The target was a host attachment protein from the Patescibacteria group. Its binding site was largely helical, with flanking loops, and mixed aromatic and aliphatic side chains with charged ones.

Target sequence: MKIPEPLHSYDKATLLVMTDSEHAKPFLLKDRDITPLEEINIDFPPKDNEDWREADTMTPGGIHSAHTEEKLDTEKVRRFSQMLANMLQTLLQDGVYEELILTVPHEHVNEFVEALHNDVRARLTMTIPKLLTKEPLLEILERVQKEA

The starting binder was a 125-residue nanobody: QVQLVESGGGSVQAGGSLRLSCAASGQTSNIVMMGWFRQAPGKEREGVAALDIILDRTYYADSVKGRFTVSLDNAKNTVYLQMNSLKPEDTALYYCAALGLTLTETRTFKLYSYWGQGTQVTVSA

Folding the sequences together gives this model.
């Protein structure tokens, strides 16, 4: 897929990551090439993972309250923000990208940014506090380049 | 590319205690869950205890609740299973397991399970 004119090209490999706080859609931008990476959608507990299927018979060892949706959402966001941070660190160490652009819903932006490793955070050039995971990619790129 | 090494197994009489250890090495920053599984002869492998490392939450099989405690020493990358009030039915080969994010050759992340070699626990009547 190509970045069309009049949008600018990317001299540095730039990873554009859009998240809804439970899933992430990463796109690598280099020159005029857009390379989608596999969507990140990892459920916990991993009941679909064959090796950990037997863990289905285990229950929380302490008071694990799920009485409010807010507490469950908070735990999901904390887990996913840490997993995403680790994945972004691994990609950086592997030389996949040089710069990072992150979009995340406004209510969670601080948690996702705070979870990033210092080396990854140093590469973060833009944070968009909006839920953009369902918008067309070219509309997102127009938004990114207009706000730069 | 996580390696797990168990230790601490052995023989004990009913009512006794044992402490299992599992040292993790390699890409340990990508581990999201660690746990203990066991398999007795002629039975299917079952989950015993697990630790969600991110949320610091513990999980136990009903058969071991109140008797076993799982814990983590982050500084040593070591998970422990403290087993108290042991019963003959706890006799099994105990495996340490870790669930980690692994970057594939196609630069995709997948959750992979890593397993230790197992350590035998034998509880005599």
């Amino acid at each position: 897929m190509k970045i069309p004119e009049p949008l600018h090209s990317y001299d540095k490999a730039t990873l554009l990551v859009m998240t809804d706080s439970e899933h992430a859609k990463p796109f690598l931008l280099k020159d005029r090439d857009i390379t989608p990476l596999e969507e990140i959608n990892i459920d916990f507990p991993p009941k679909d993972n064959e090796d950990w299927r037997e863990a289905d018979t285990m229950t929380p060892g302490g008071i694990h309250s799920a009485h409010t949706e807010e507490k469950l959402d908070t735990e999901k966001v904390r887990r996913f923000s840490q997993m995403l941070a680790n994945m972004l660190q691994t990609l950086l160490q592997d030389g996949v990208y040089e710069e990072l652009i992150l979009t995340v819903p406004h209510e969670h932006v601080n948690e996702f940014v705070e979870a990033l490793h210092n080396d990854v955070r140093a590469r973060l050039t833009m944070t968009i506090p909006k839920l953009l995971t369902k918008e067309p990619l070219l509309e997102i790129l127009e938004r990114v380049q207009k706000e730069a | 590319q996580v390696q797990l090494v168990e230790s601490g197994g052995g023989s004990v009489q009913a009512g006794g205690s044992l402490r299992l250890s599992c040292a993790a090495s390699g890409q340990t920053s990508n581990i999201v869950m660690m746990g203990w599984f066991r398999q007795a002869p002629g039975k299917e492998r079952e989950g015993v205890a697990a630790l969600d490392i991110i949320l610091d939450r513990t999980y136990y099989a009903d058969s071991v609740k109140g008797r076993f405690t799982v814990s983590l020493d982050n500084a040593k990358n070591t998970v422990y299973l403290q087993m108290n009030s042991l019963k003959p039915e706890d006799t099994a080969l105990y495996y340490c397991a870790a669930l980690g994010l692994t970057l594939t050759e196609t630069r995709t992340f997948k959750l992979y399970s890593y397993w230790g070699q197992g350590t035998q626990v034998t509880v005599s009547a």

Residues are numbered sequentially along each chain, not by an antibody scheme. All structures and changes in binding were predicted by computation, and none was confirmed by measurement. Each variant was made from the running best, initially the starting binder, and its substitutions were discarded unless stated otherwise.

## Arg107Thr and Ser113Asn

In CDR3, Arg107 grazed the target's Val96, while Ser113 hydrogen-bonded to the target's Asn49, Asp51 and Trp52. With Arg107Thr and Ser113Asn, the nanobody was predicted to bind far less strongly. No reliable pose emerged. Asparagine may have been too long for serine's hydrogen bonds, although neither substitution was tested alone.

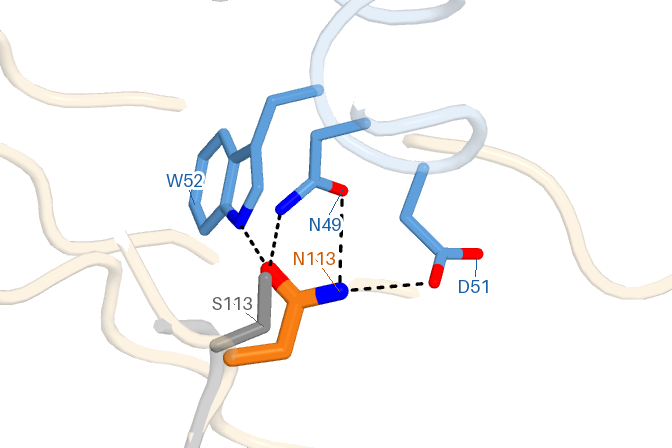
Ser113Asn is shown with the old side chain in gray, the new in orange, and target residues Asn49, Asp51 and Trp52 in blue. These views use one predicted model apiece and draw its polar contacts as dashes; only those that persist from model to model count as bonds in the text.

## Tyr59Met and Phe109Ile

Tyr59 in CDR2 lay against the target's Thr59 and Pro60, and Phe109 in CDR3 against its Met87, Thr90 and Leu91. Relative to the running best, Tyr59Met with Phe109Ile made the modelled interaction much weaker. The binder could not be placed with confidence. Isoleucine perhaps covered the helical patch less well than an aromatic ring, but its share of the loss was unknown.

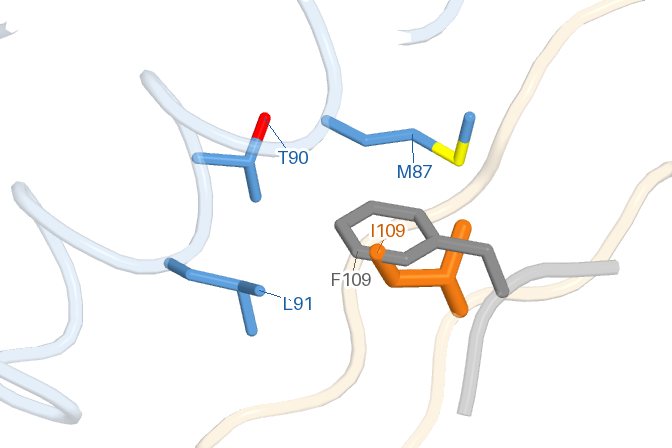
Phe109Ile is overlaid on the earlier pose beside target residues Met87, Thr90 and Leu91.

## Phe109Gly and Ser113Asn

Phe109Gly removed the ring from that same target patch, and Ser113Asn again replaced the serine bonded to the target's Asn49, Asp51 and Trp52. The predicted interaction lost considerable strength against the running best. No dependable pose was found, and lost nonpolar packing, a looser CDR3 or disrupted hydrogen bonds could each have contributed.

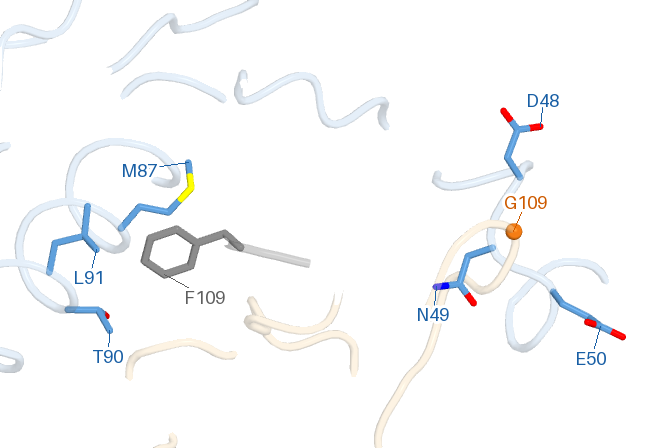
Phe109Gly is overlaid on the earlier pose with target residues including Met87, Thr90 and Leu91.

## Asn30Gln and Leu111Val

Asn30 in CDR1 hydrogen-bonded to the target's Thr90, and Leu111 in CDR3 rested on its Ile42. Carrying Asn30Gln and Leu111Val, the nanobody was expected to bind much less strongly. Its placement was uncertain. Both substitutions kept the side chain's chemistry but changed its length, suggesting that reach mattered at one position or both.

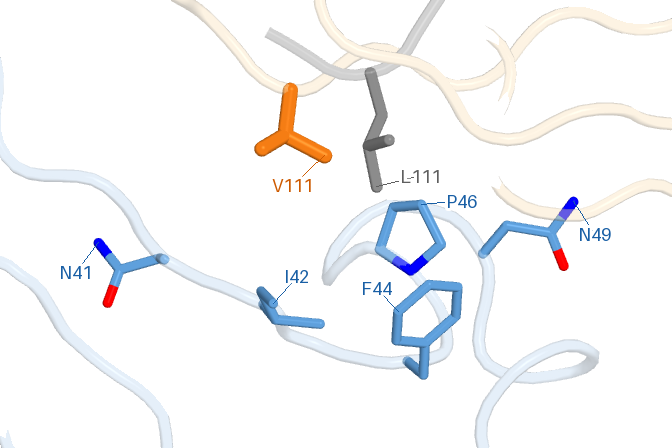
Leu111Val is shown with target residues including Ile42, Phe44 and Pro46.

## Leu99His and Leu103Pro

Within CDR3, Leu99 contacted the target's Pro46 and Trp52, and Leu103 its Thr90, Leu91 and Asp94. Together, Leu99His and Leu103Pro made the computed interaction far weaker. No convincing complex was obtained. Histidine may have been too polar for its neighbours, or proline may have distorted the loop.

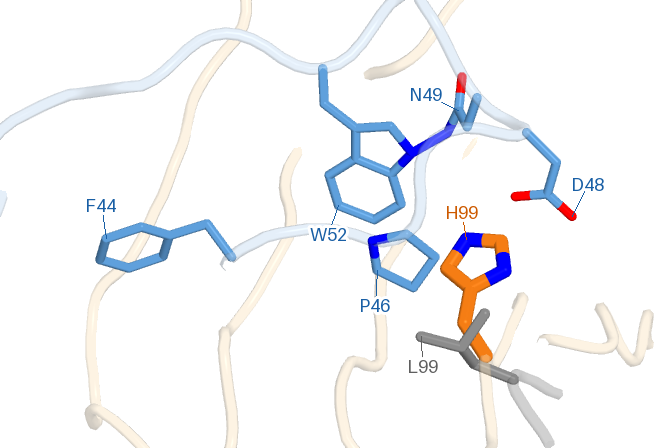
Leu99His is shown with target residues including Phe44, Pro46 and Trp52.

## Asn30Leu and Thr58His

Asn30Leu replaced the CDR1 amide bonded to the target's Thr90, and Thr58His altered a CDR2 residue that shared a backbone hydrogen bond with the target's Gly61. The predicted interaction gained strength, and this variant became the running best. Leu30 lay against the target's Asn86, while His58 only brushed its Pro60 and Gly61. New packing may have outweighed the lost hydrogen bonds, although neither substitution could be credited alone.

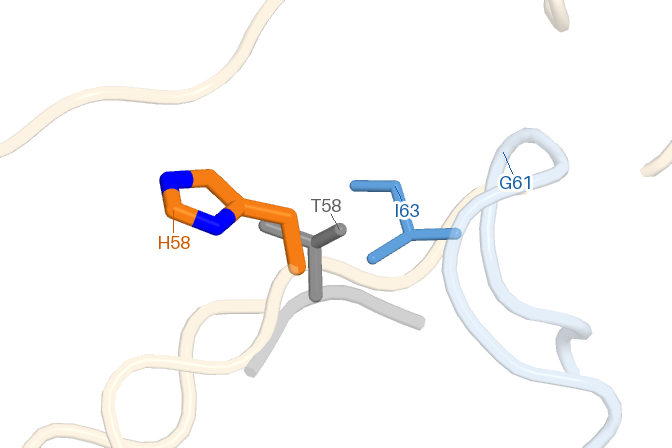
Thr58His is shown with target residues Gly61 and Ile63.

## Tyr59Ser

The binder's Tyr59 now touched the target's Met58, Thr59 and Pro60. With Tyr59Ser, the nanobody was predicted to bind more strongly, and the substitution was kept. Ser59 retained only the Met58 contact. Elsewhere, the binder's Ile54 left the target's Met83, and the binder's Arg57 approached the like-charged target Arg79. These contacts did not explain the gain.

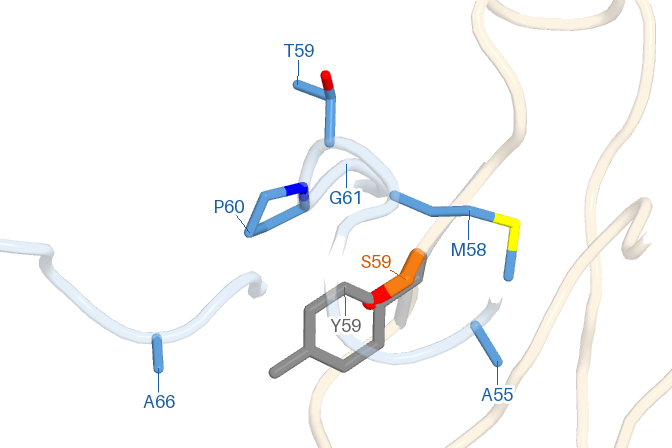
Tyr59Ser is shown with target residues including Met58, Thr59 and Pro60.

## Ile54Asp

Ile54 in CDR2 sat against the target's Arg78, Arg79 and Gln82. Relative to the running best, Ile54Asp made the modelled interaction much weaker. No reliable pose remained. Although aspartate complemented the arginines in charge, packing against the nonpolar stems of these long side chains probably mattered more.

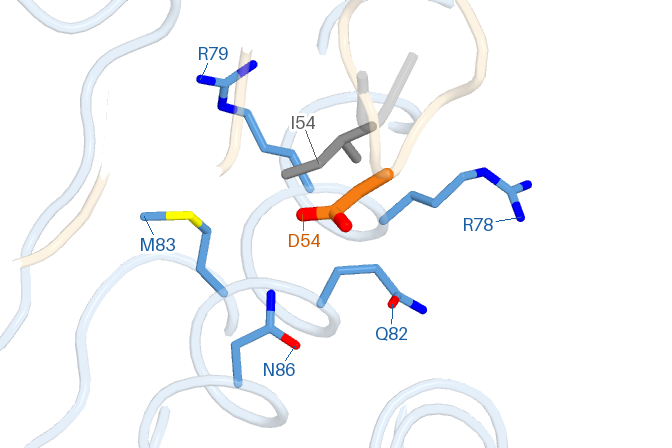
Ile54Asp is shown with target residues including Arg78, Arg79 and Gln82.

## Leu55Glu

The neighbouring Leu55 contacted the target's Glu75, Arg78 and Arg79. The Leu55Glu variant lost much predicted binding strength against the running best. It could not be positioned confidently. A charged group was plausibly costly to bury where leucine had packed, and Glu75 may have repelled it.

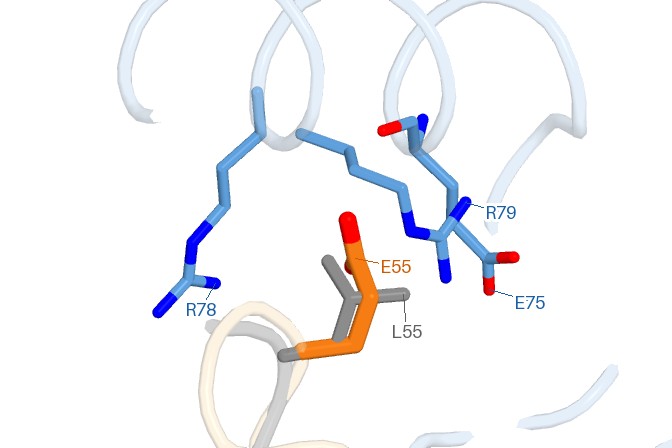
Leu55Glu is overlaid on the earlier pose beside target residues Glu75, Arg78 and Arg79.

## Ser29Thr and Ala98Val

Ser29 in CDR1 made a backbone hydrogen bond to the target's Asn86, and Ala98 in CDR3 scarcely reached its Trp52. With Ser29Thr and Ala98Val, the nanobody was expected to bind more strongly, and both were carried forward. Thr29 kept the backbone bond, added another hydrogen bond to Asn86 and packed against the target's Thr90, while Val98 still only grazed Trp52. The binder's Leu30 gained contact with the target's Met83, and the binder's Leu103 lost the target's Leu91. Threonine's combination of hydroxyl and methyl may have suited this helix, though valine could also have helped.

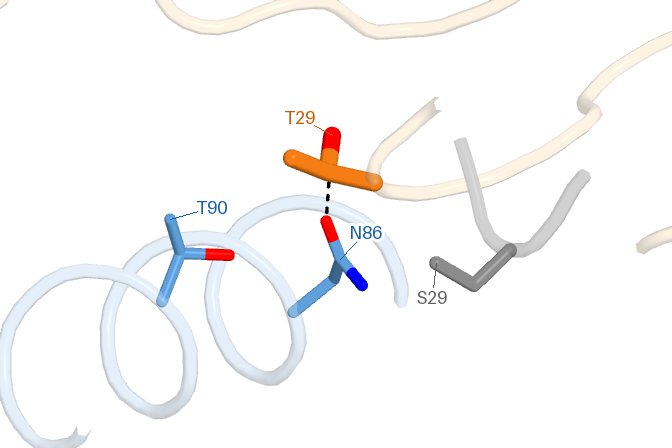
Ser29Thr is shown with target residues Asn86 and Thr90, the old binder overlaid on the new pose.

## Ala97Val

Ala97, at the base of CDR3, rested on the target's Trp52. Ala97Val made the computed interaction far weaker than that of the running best. No trustworthy pose resulted. The space beside the tryptophan probably admitted a methyl group but not a branched side chain.

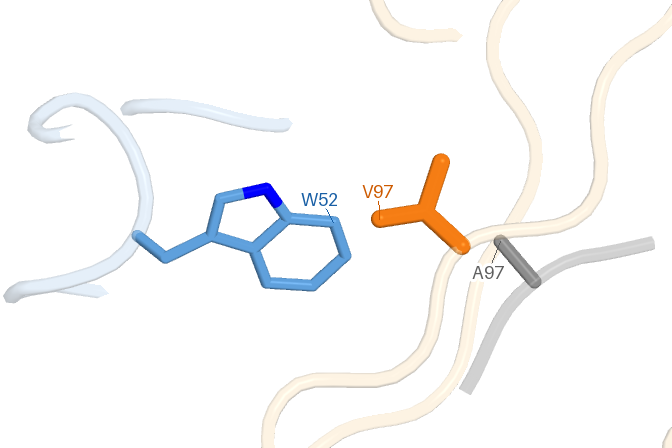
Ala97Val is shown with target residue Trp52.

## Thr29Ser and Gly35Val

In CDR1, Thr29Ser reverted the residue touching the target's Asn86 and Thr90, and Gly35Val enlarged one that just reached its Trp52. The modelled interaction lost a great deal of strength. Ser29 held no steady contact, while Val35 met the target's Trp52 and Ala55. Trp52 gained packing from the binder's Ser113 but lost that of framework Phe37. Valine may thus have displaced a useful contact, although the reversion could also have been costly.

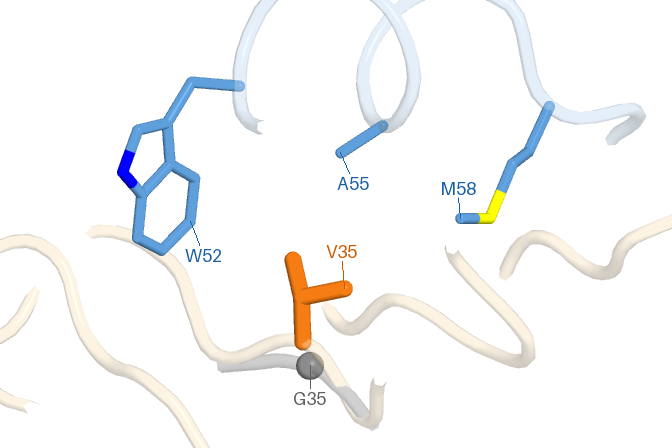
Gly35Val is shown with target residues Trp52, Ala55 and Met58.

## Leu99Phe and Thr108Phe

In CDR3, Leu99 lay against the target's Phe44, Pro46 and Trp52, and Thr108 against its Glu38. With Leu99Phe and Thr108Phe, the nanobody was predicted to bind far less strongly. Both rings kept these partners, but the binder's Ile54 lost contact with the target's Arg78, and the binder's Ser113 lost its hydrogen bond to the target's Asn49. The extra bulk may have shifted the binder across the site.

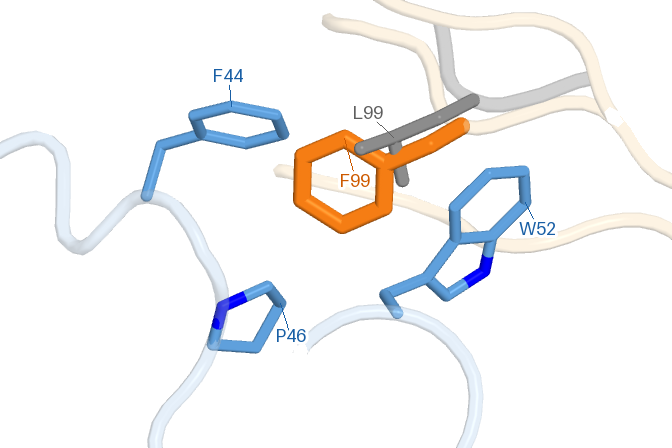
Leu99Phe is shown with target residues Phe44, Pro46 and Trp52.

## Gly35Trp and Ile54Trp

The binder's Gly35 skimmed the target's Trp52, and Ile54 in CDR2 contacted the target's Arg78, Arg79 and Gln82. Relative to the running best, Gly35Trp with Ile54Trp made the predicted interaction much weaker. The pose was unresolved, and tryptophan was probably too large for at least one position.

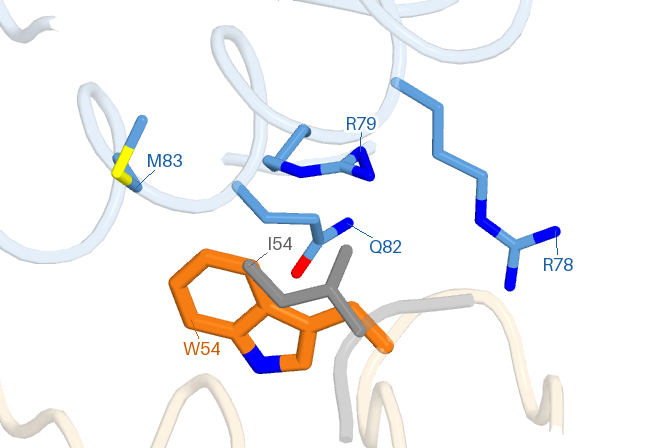
Ile54Trp is overlaid on the earlier pose beside target residues Arg78, Arg79, Gln82 and Met83.

## Leu55Lys

Leu55Lys placed a positive charge where the CDR2 leucine had met the target's Glu75, Arg78 and Arg79. The computed interaction lost substantial strength. No dependable pose was found. The arginines may have repelled lysine, but since glutamate had also fared badly, lost nonpolar packing was the simpler explanation.

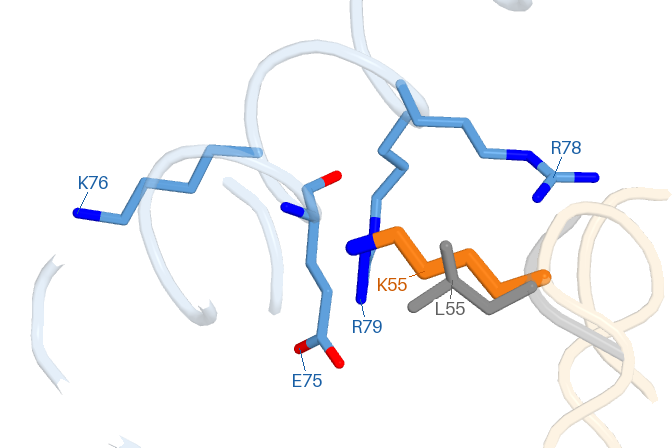
Leu55Lys is overlaid on the earlier pose beside target residues Glu75, Lys76, Arg78 and Arg79.

## Leu55Val and Phe109Ala

Leu55Val shortened the same leucine, and Phe109Ala removed the CDR3 ring covering the target's Met87, Thr90 and Leu91. So altered, the nanobody was expected to bind much less strongly. It could not be placed reliably. Both side chains remained nonpolar, which suggested that size also mattered at one or both positions.

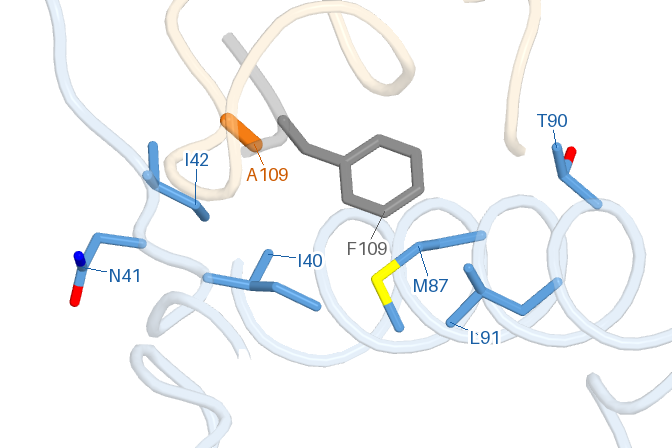
Phe109Ala is shown with target residues including Met87, Thr90 and Leu91.

## The resulting design

The best design overall carried Ser29Thr, Asn30Leu, Thr58His, Tyr59Ser and Ala98Val. It was predicted to bind far more strongly than the starting binder, and its interface was modelled with moderate confidence.

Final sequence: QVQLVESGGGSVQAGGSLRLSCAASGQTTLIVMMGWFRQAPGKEREGVAALDIILDRHSYADSVKGRFTVSLDNAKNTVYLQMNSLKPEDTALYYCAVLGLTLTETRTFKLYSYWGQGTQVTVSA

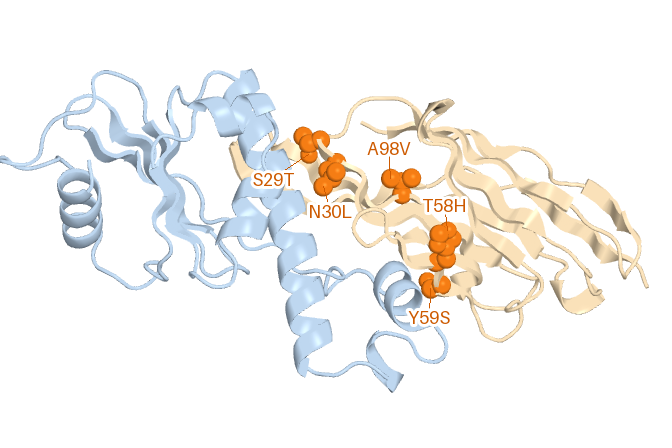
The final complex is shown with the target in pale blue, the binder in pale orange and the substituted side chains as orange spheres.

The predictions favored medium-sized nonpolar side chains at binder positions 54 and 55, despite the charged target helix opposite, and serine over tyrosine at 59. Around the target's Trp52, they favored a small Ala97 and, on evidence from paired substitutions, retaining Gly35, Leu99 and the hydrogen-bonding Ser113. Along the target helix from Met83 to Leu91, the preferred binder presented Thr29 for hydrogen bonding, Leu30 and Leu103 for aliphatic packing, and the aromatic Phe109, although none of these was varied alone. The salt bridges from binder Asp52 and Arg57 to target Arg79 and Glu75, respectively, were present in both the starting and final designs but went untested. The predictions argued chiefly against introducing charge at binder positions 54 or 55, adding bulk at 35, 97 or 99, and removing the ring at 109.